# Side-chain substitutions in a minibinder against a MarR-type protein

The target was a bacterial HTH marR-type domain-containing protein, possibly one domain of it, and the binder was a 66-residue minibinder.

Target sequence: MNDVDASIEKAITKFQIVMLYLNKEIIEMVNESSLTNLLSREQIEAMRIIQTKGQVTINELAGLQNIFKTAASKRIGKLEEMGYVQRAYSNNKRIKLVQLSLEGETFLKQATATMTESVKNRLGDQFSLEEIEDFVNQLERIDEAFRKSK

Starting binder sequence: SKLRALVLFIILMAIDLGYSYAYLAAADDDDDEDEREERREAAASLQRRKQAYEILFLIRLREALQ

Folding the sequences together gives this model.
Amino acid sequence: MNDVDASIEKAITKFQIVMLYLNKEIIEMVNESSLTNLLSREQIEAMRIIQTKGQVTINELAGLQNIFKTAASKRIGKLEEMGYVQRAYSNNKRIKLVQLSLEGETFLKQATATMTESVKNRLGDQFSLEEIEDFVNQLERIDEAFRKSK
Amino acid sequence: SKLRALVLFIILMAIDLGYSYAYLAAADDDDDEDEREERREAAASLQRRKQAYEILFLIRLREALQ
Repeated sequence: MNDVDASIEKAITKFQIVMLYLNKEIIEMVNESSLTNLLSREQIEAMRIIQTKGQVTINELAGLQNIFKTAASKRIGKLEEMGYVQRAYSNNKRIKLVQLSLEGETFLKQATATMTESVKNRLGDQFSLEEIEDFVNQLERIDEAFRKSK
Repeated sequence: SKLRALVLFIILMAIDLGYSYAYLAAADDDDDEDEREERREAAASLQRRKQAYEILFLIRLREALQ
């Protein structure tokens, strides 16, 4: 094995270990948060899509998340049970149109604030406040872009 | 600098994966089938993203070393 190959293998190993350690830190940070209900990344993404568009149909959500309509319907149903999503008025009663509830908007605001504060707390010793705030803004833009995907 | 950009990229990946790990660790025995299905989808997504992030790390590392 030459020196380049050994260095690459060492870098991969270091990356995996660093990621494991950082993941543990993030798990602890989320567990310390005051959020009453954890949602999956995919459920939060669905709520962000609805927030950005104002209202969506089940078919639109399914297309944007690249999932089957039945999976999108189940996800929306669970979010309705949690009180975060509600049915919106539609001229065509056969089309289920949904929007965020007030509780859903509040949850997204709290989740964003919690993540932002957690990132600031973890990075404050190594980065300036300005760098951390820019990083957080980049994360918010990246998260939104992933949900749009097109 | 390229190194600071790489560090911030690593932190972005860690936040994405770490949240998913926290969500999966919060599983409850009382969860219904829809909640279990959502968790299975989240676990599959997590595994795909782990693999993708290793590849992206290598690409970004190679760029930073040039």

The site combined nonpolar and charged surfaces. Binder helix 1 lay against hydrophobic target residues including V119, L123, F127 and F135, while acidic residues in helix 2 and the preceding loop faced target K74, R75 and K78. Both helices approached target R41.

All structures and outcomes here were computed rather than measured, so each effect on binding is a prediction. Every variant was made from, and compared with, the best design up to that point, called the parent sequence.

1. Predicted affinity for the target improved after A5S, V7E and L12F, all in helix 1. Binder S5 formed a hydrogen bond to target Q138, where alanine had made no lasting contact. Binder E7 rested against target F127 as valine had, and F12 kept leucine's contact with target F135, now pairing aromatic rings. The new hydrogen bond or the larger nonpolar surface may have helped, but no substitution was tested alone. All three entered the parent sequence.

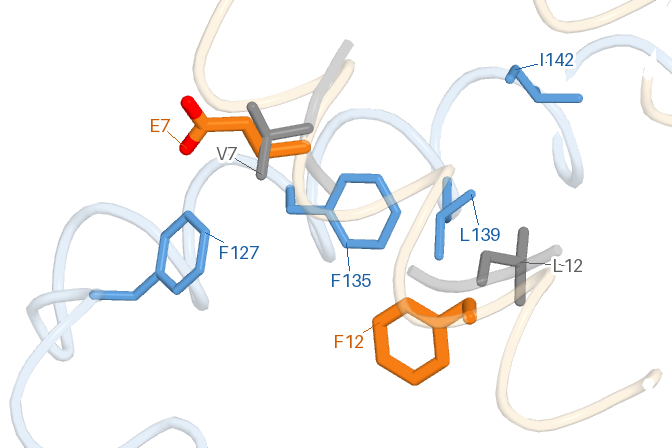
L12F and V7E beside target F127, F135, L139 and I142, with old side chains in gray, new ones in orange and target residues in blue. The close-ups each come from a single predicted structure, whose polar contacts are dashed; the text follows the consensus of the predictions, so the two can differ.

2. The computed outcome of A42S was a complex of about the same stability. In helix 2, alanine had only grazed target S40 and E42, whereas the serine hydroxyl formed a hydrogen bond to E42. Such a bond replaces bonds to water, which may explain the lack of a net gain. The substitution was not kept.

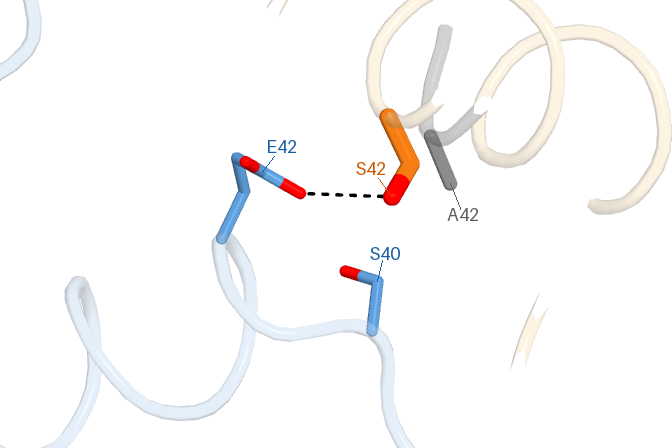
A42S beside target S40 and E42.

3. Judged against the parent sequence, the variant with A14Y, Y21F and R49Q had a far looser predicted hold on the target. In helix 1, binder A14 had touched target M19 and L22; tyrosine reached V18, L22 and R122 and hydrogen-bonded to E25. Binder position 21 shifted from target N23 and I27 to L22, N23 and I26. In helix 2, Q49 lacked arginine's salt bridge to target E42 and scarcely reached R41. Added bulk or the lost charge pair could have been responsible, but their effects could not be separated. The variant was discarded.

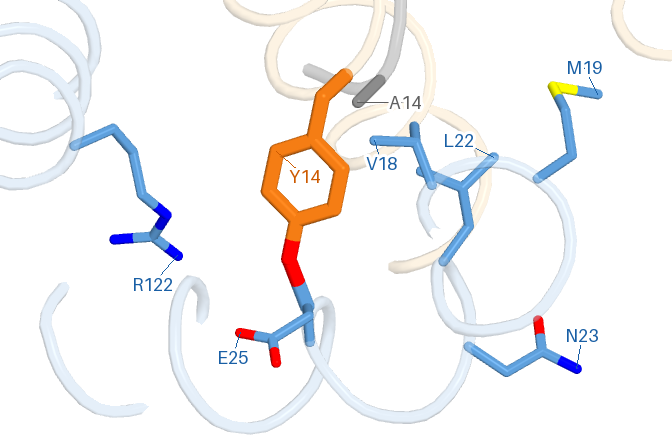
A14Y among target V18, M19, L22, N23, E25 and R122.

4. What was modeled here was D16E, and it appeared to impair binding. The helix 1 aspartate had both lain against target R41 and formed a salt bridge with it; glutamate preserved only the salt bridge. Nearby, binder Y19 lost its contact with target R41 and its hydrogen bond to the backbone of target L39. With charge unchanged, the extra methylene probably disturbed a close local fit. D16 stayed.

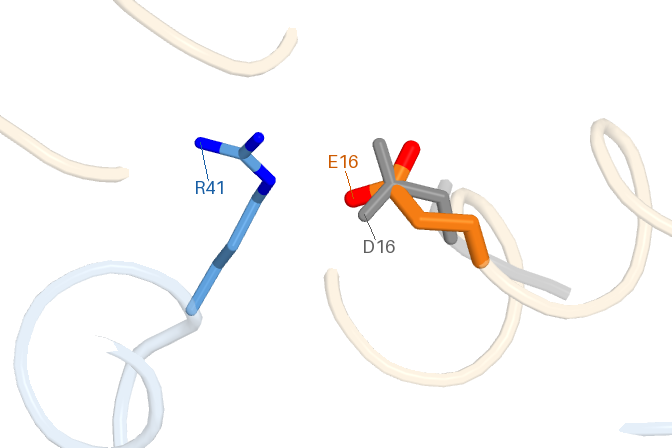
D16E beside target R41.

5. There was reason to expect that R60M made binding stronger. Late in helix 2, arginine had only brushed target Q138, whereas methionine settled against both F135 and Q138. A flexible, uncharged side chain plausibly suited this aromatic surface better. Elsewhere, binder L8 gained contact with target I132, and binder S5 exchanged its hydrogen bond to target Q138 for contact with F135. R60M joined the parent sequence.

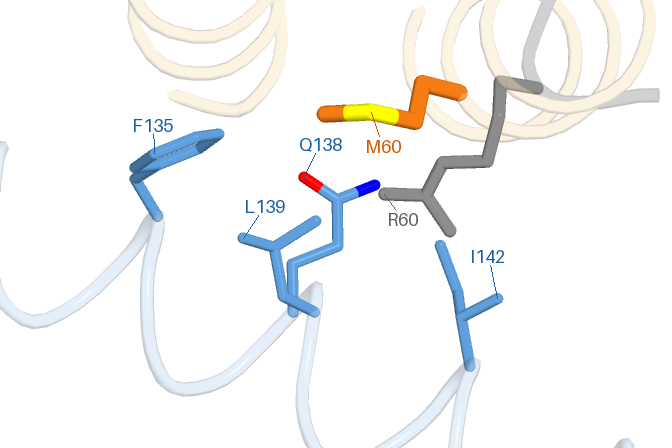
R60M beside target F135, Q138, L139 and I142.

6. Computed affinity after E41S was essentially unchanged. This helix 2 glutamate had made only marginal contact with target I67 and R75. Serine hydrogen-bonded to R75, but also removed a negative charge near that basic residue, so the two effects may have offset each other. The parent sequence retained E41.

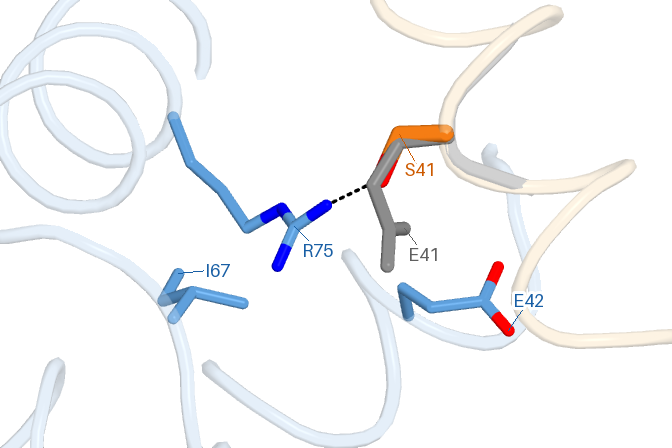
E41S beside target E42, I67 and R75.

7. R49K left the modeled complex about as stable as before. Lysine remained near the like charge of target R41 but lost arginine's direct contact with it and the salt bridge to target E42. Binder Y19 also changed partners, giving up target I44 and the L39 backbone bond for M115 and a hydrogen bond to S118. These gains and losses may have balanced, and R49 was retained.

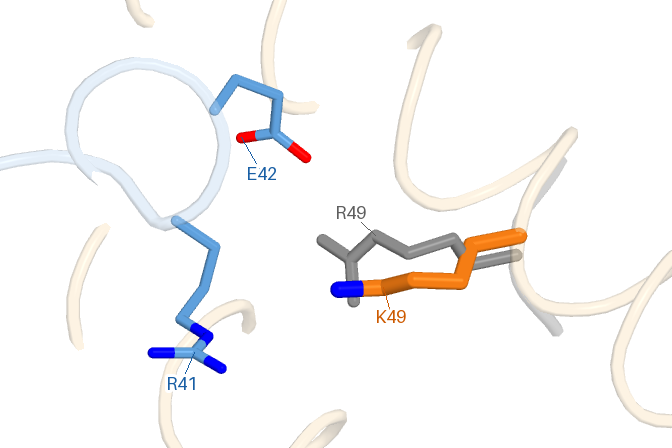
R49K beside target R41 and E42.

8. Compared with the parent sequence, the L8R variant was predicted to hold the target far more loosely. This helix 1 leucine had nestled among target L123, F127, I132 and F135. The variant could not be placed reliably on the target, so its contacts were unknown. A likely cause was the cost of burying a long, charged side chain in a hydrophobic pocket. L8 stayed.

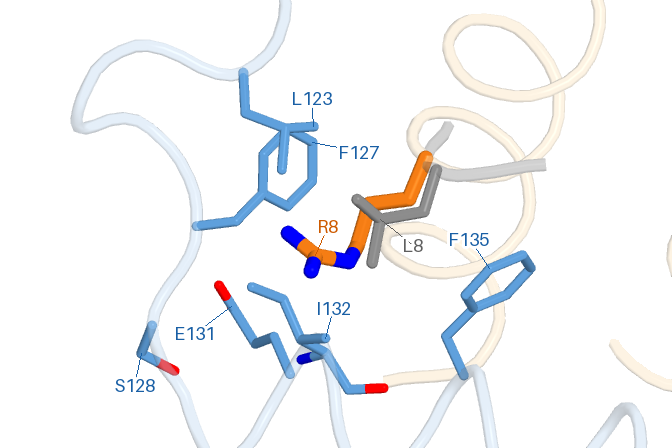
L8R, laid onto the parent sequence's pose, among target L123, F127, S128, E131, I132 and F135.

9. The next substitution modeled was R4Y, which appeared to weaken binding. Near the start of helix 1, arginine had formed a salt bridge with target E131 and a hydrogen bond to the backbone of target Q126. Tyrosine still lay against target F127 and E131 and found a hydrogen bond to D134, but lost both original polar links. The new bond apparently did not make up for them, and the variant was dropped.

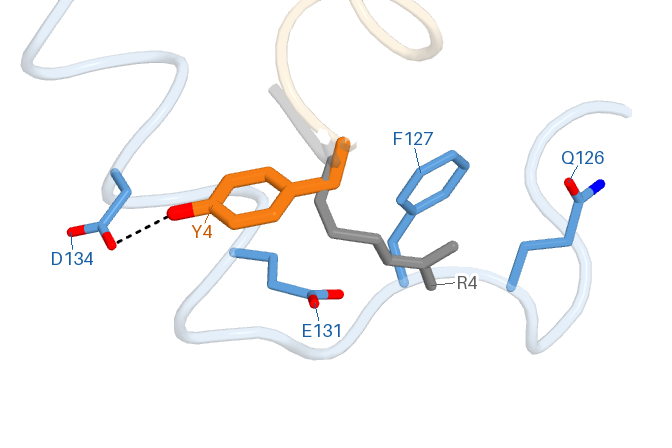
R4Y beside target Q126, F127, E131 and D134.

10. F9L was expected to make binding neither stronger nor weaker. Both side chains touched target F135 from helix 1, suggesting that this contact did not require an aromatic ring. Binder L56 and M60 gained contacts with target L139 and I142, respectively, without evident benefit. The parent sequence kept F9.

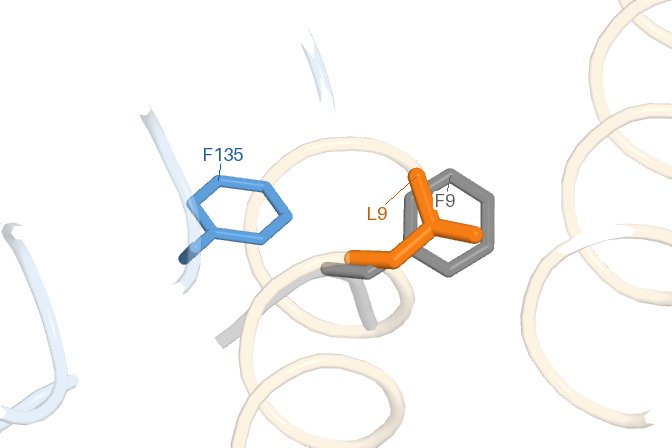
F9L beside target F135.

11. Predicted affinity after E63R was reduced. Near the end of helix 2, glutamate had hydrogen-bonded to target Q138. Arginine lost that bond and, although it touched target I142, brought a positive charge close to target R141. Binder M60 also traded target Q138 for I142. Repulsion and the missing bond probably outweighed the added nonpolar contact, and E63 remained.

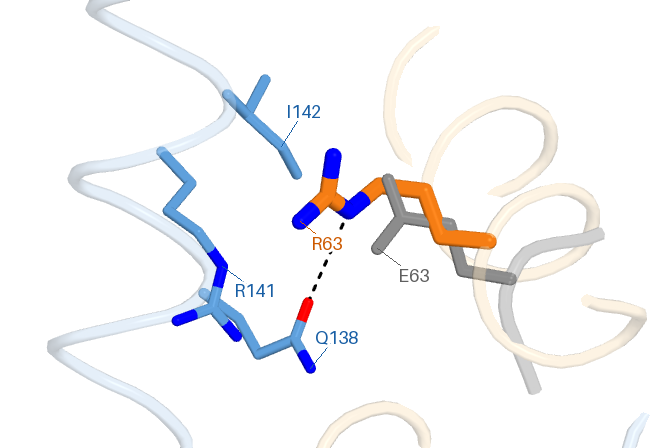
E63R beside target Q138, R141 and I142.

12. The predicted outcome of I15W was a more stable complex. In helix 1, isoleucine had contacted target M115, V119 and R122. Tryptophan kept M115 and V119, gave up R122, reached M29 and hydrogen-bonded to target S118. Its indole offers a broad nonpolar face together with an NH donor, which seemed to suit a hydrophobic patch containing a serine. Binder Y19 also gained contact with target S40 and M115. I15W was carried into the parent sequence.

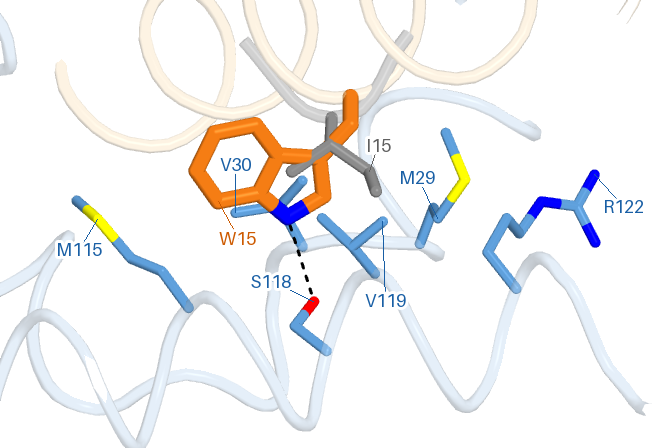
I15W among target M29, V30, M115, S118, V119 and R122.

13. Against this updated parent sequence, the A42S variant's computed hold was neither firmer nor looser. Serine again replaced alanine's glancing contact with target S40 and E42 with a hydrogen bond to E42, and no other contact changed. The repeat suggested that even a reproducible hydrogen bond could add little. A42 stayed.

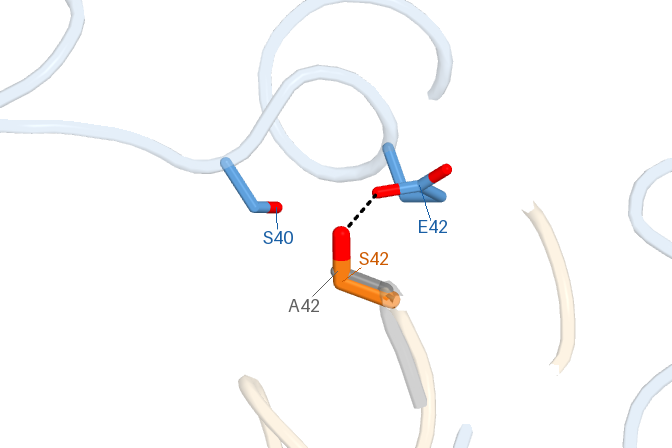
A42S with target S40 and E42.

14. When L56R was modeled, it appeared to impair binding. The helix 2 leucine had rested on target I142; arginine instead lay against target F146 and formed a salt bridge with D143. Farther away, binder Y19, A22 and E35 lost close packing with target L35, T36 and K78, respectively. The new charge pair seemed a poor exchange for the original fit, and the substitution was rejected.

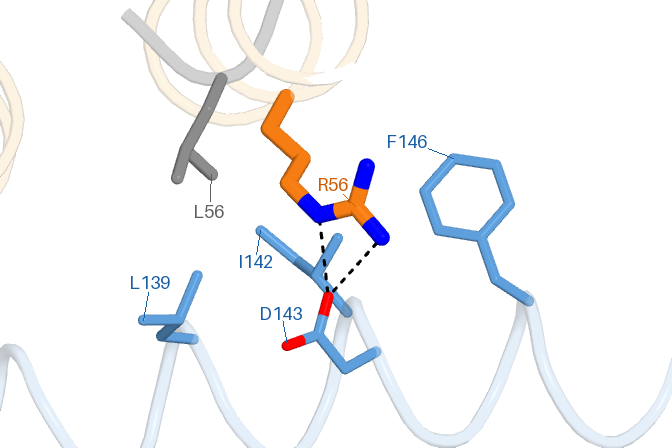
L56R beside target L139, I142, D143 and F146.

15. There was reason to expect that D28S left binding about the same. Neither aspartate nor serine at this binder loop position made a persistent contact with the target, so there was presumably little to gain or lose. It was not carried forward.

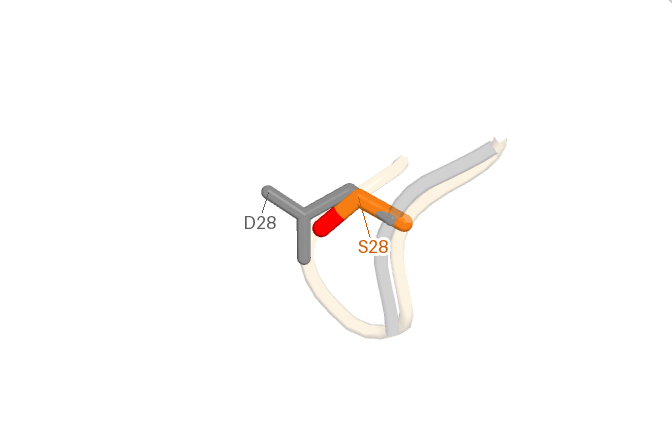
D28S in the binder loop, with no target residue near enough to be drawn.

16. Modeled affinity after I10K, A42S and L56A was lower. Position 10 in helix 1 had no regular target partner before or after, and binder S42 again bonded to target E42. Alanine at binder position 56 hardly reached target I142, against which leucine had sat. Since A42S alone had been neutral and L56R had also lost the I142 contact, the shorter side chain was a reasonable suspect, although an effect of I10K on the binder's own fold could not be excluded. None was kept.

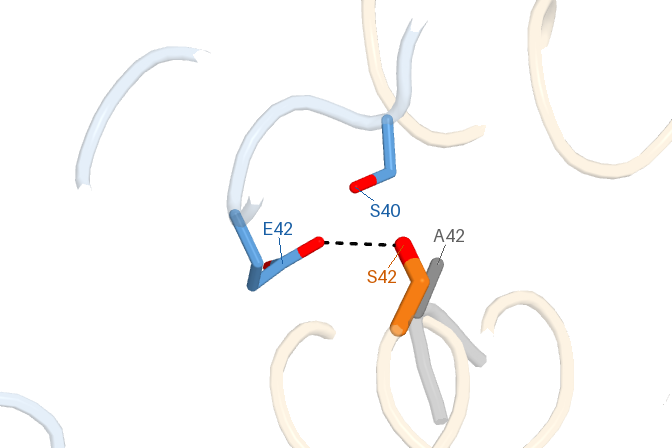
A42S, one of this variant's substitutions, beside target S40 and E42.

17. Relative to the parent sequence, the variant with K2S, L3F and A42S was predicted to hold the target about as firmly. At the start of helix 1, K2S removed a positive charge near target R141 and made no new contact, while position 3 stayed off the interface. Binder S42 formed its usual bond to target E42. The result suggested that any repulsion at binder K2 was mild, though K2S was not tested alone. The parent sequence stood.

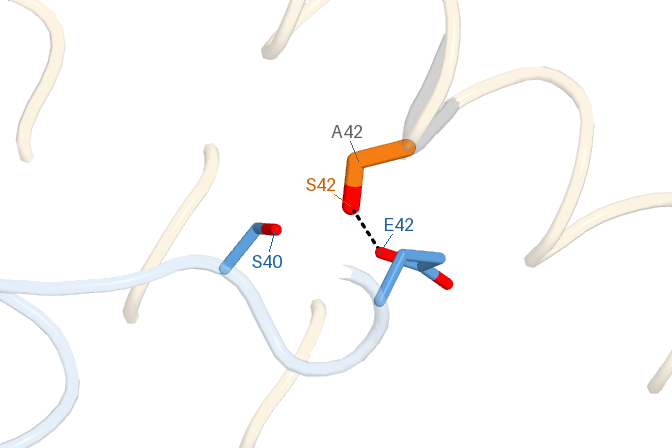
A42S in this variant, with target S40 and E42.

18. What was modeled in this case was I55V, and it appeared to leave binding unaffected. The helix 2 isoleucine had no consistent target contact, and valine merely skimmed target F146. Exchanging similar branched side chains at the edge of the interface probably altered little, and I55 was retained.

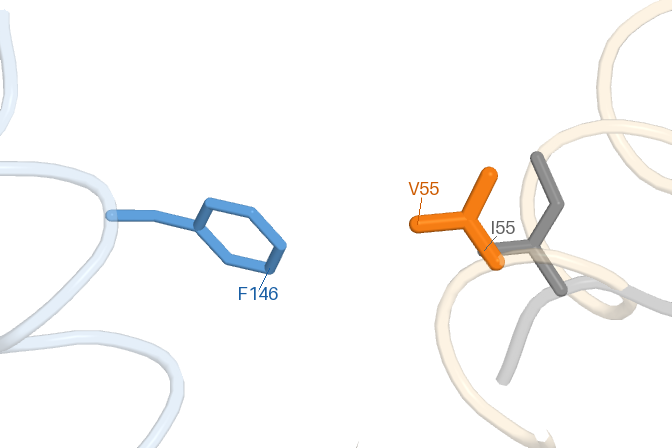
I55V beside target F146.

The best design overall was variant 12, which carried A5S, V7E, L12F, I15W and R60M. It was predicted to bind far better than the starting design, and its interface was modeled with confidence.

Final binder sequence: SKLRSLELFIIFMAWDLGYSYAYLAAADDDDDEDEREERREAAASLQRRKQAYEILFLIMLREALQ

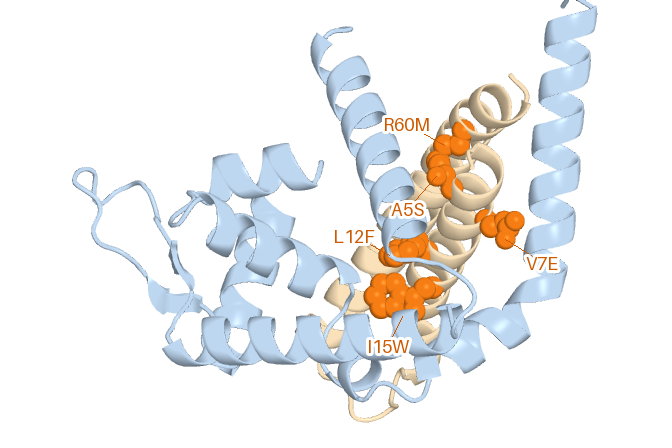
The whole final complex, with the target in pale blue, the binder in pale orange and the side chains that differ from the start as orange spheres.

Against this target, the predictions favored a nonpolar face on binder helix 1. Leucine at position 8 filled the pocket formed by target L123, F127, I132 and F135, with binder I11 and F12 alongside, and tryptophan at position 15 covered target M29, M115 and V119 while bonding to S118. Binder position 9 accepted leucine or phenylalanine. On helix 2, they favored sizeable nonpolar side chains: leucine at 56 against target I142, and methionine at 60 against target F135 and Q138.

Around these contacts, the predictions preferred polar residues matched in charge and reach: binder R4 for target E131 and the Q126 backbone, the short D16 for target R41, and E63 for target Q138. Binder Y19 and the acidic residues facing target K74, R75 and K78 also contributed contacts, though Y19 and those forming the final salt bridges were never varied. The predictions argued against arginine at binder positions 8, 56, 60 and 63, tyrosine at 4, glutamate at 16, and the combinations containing A14Y or L56A. They gave little reward for an added serine hydrogen bond at 41 or 42, and favored side chains that extended nonpolar contact while leaving the existing salt bridges intact.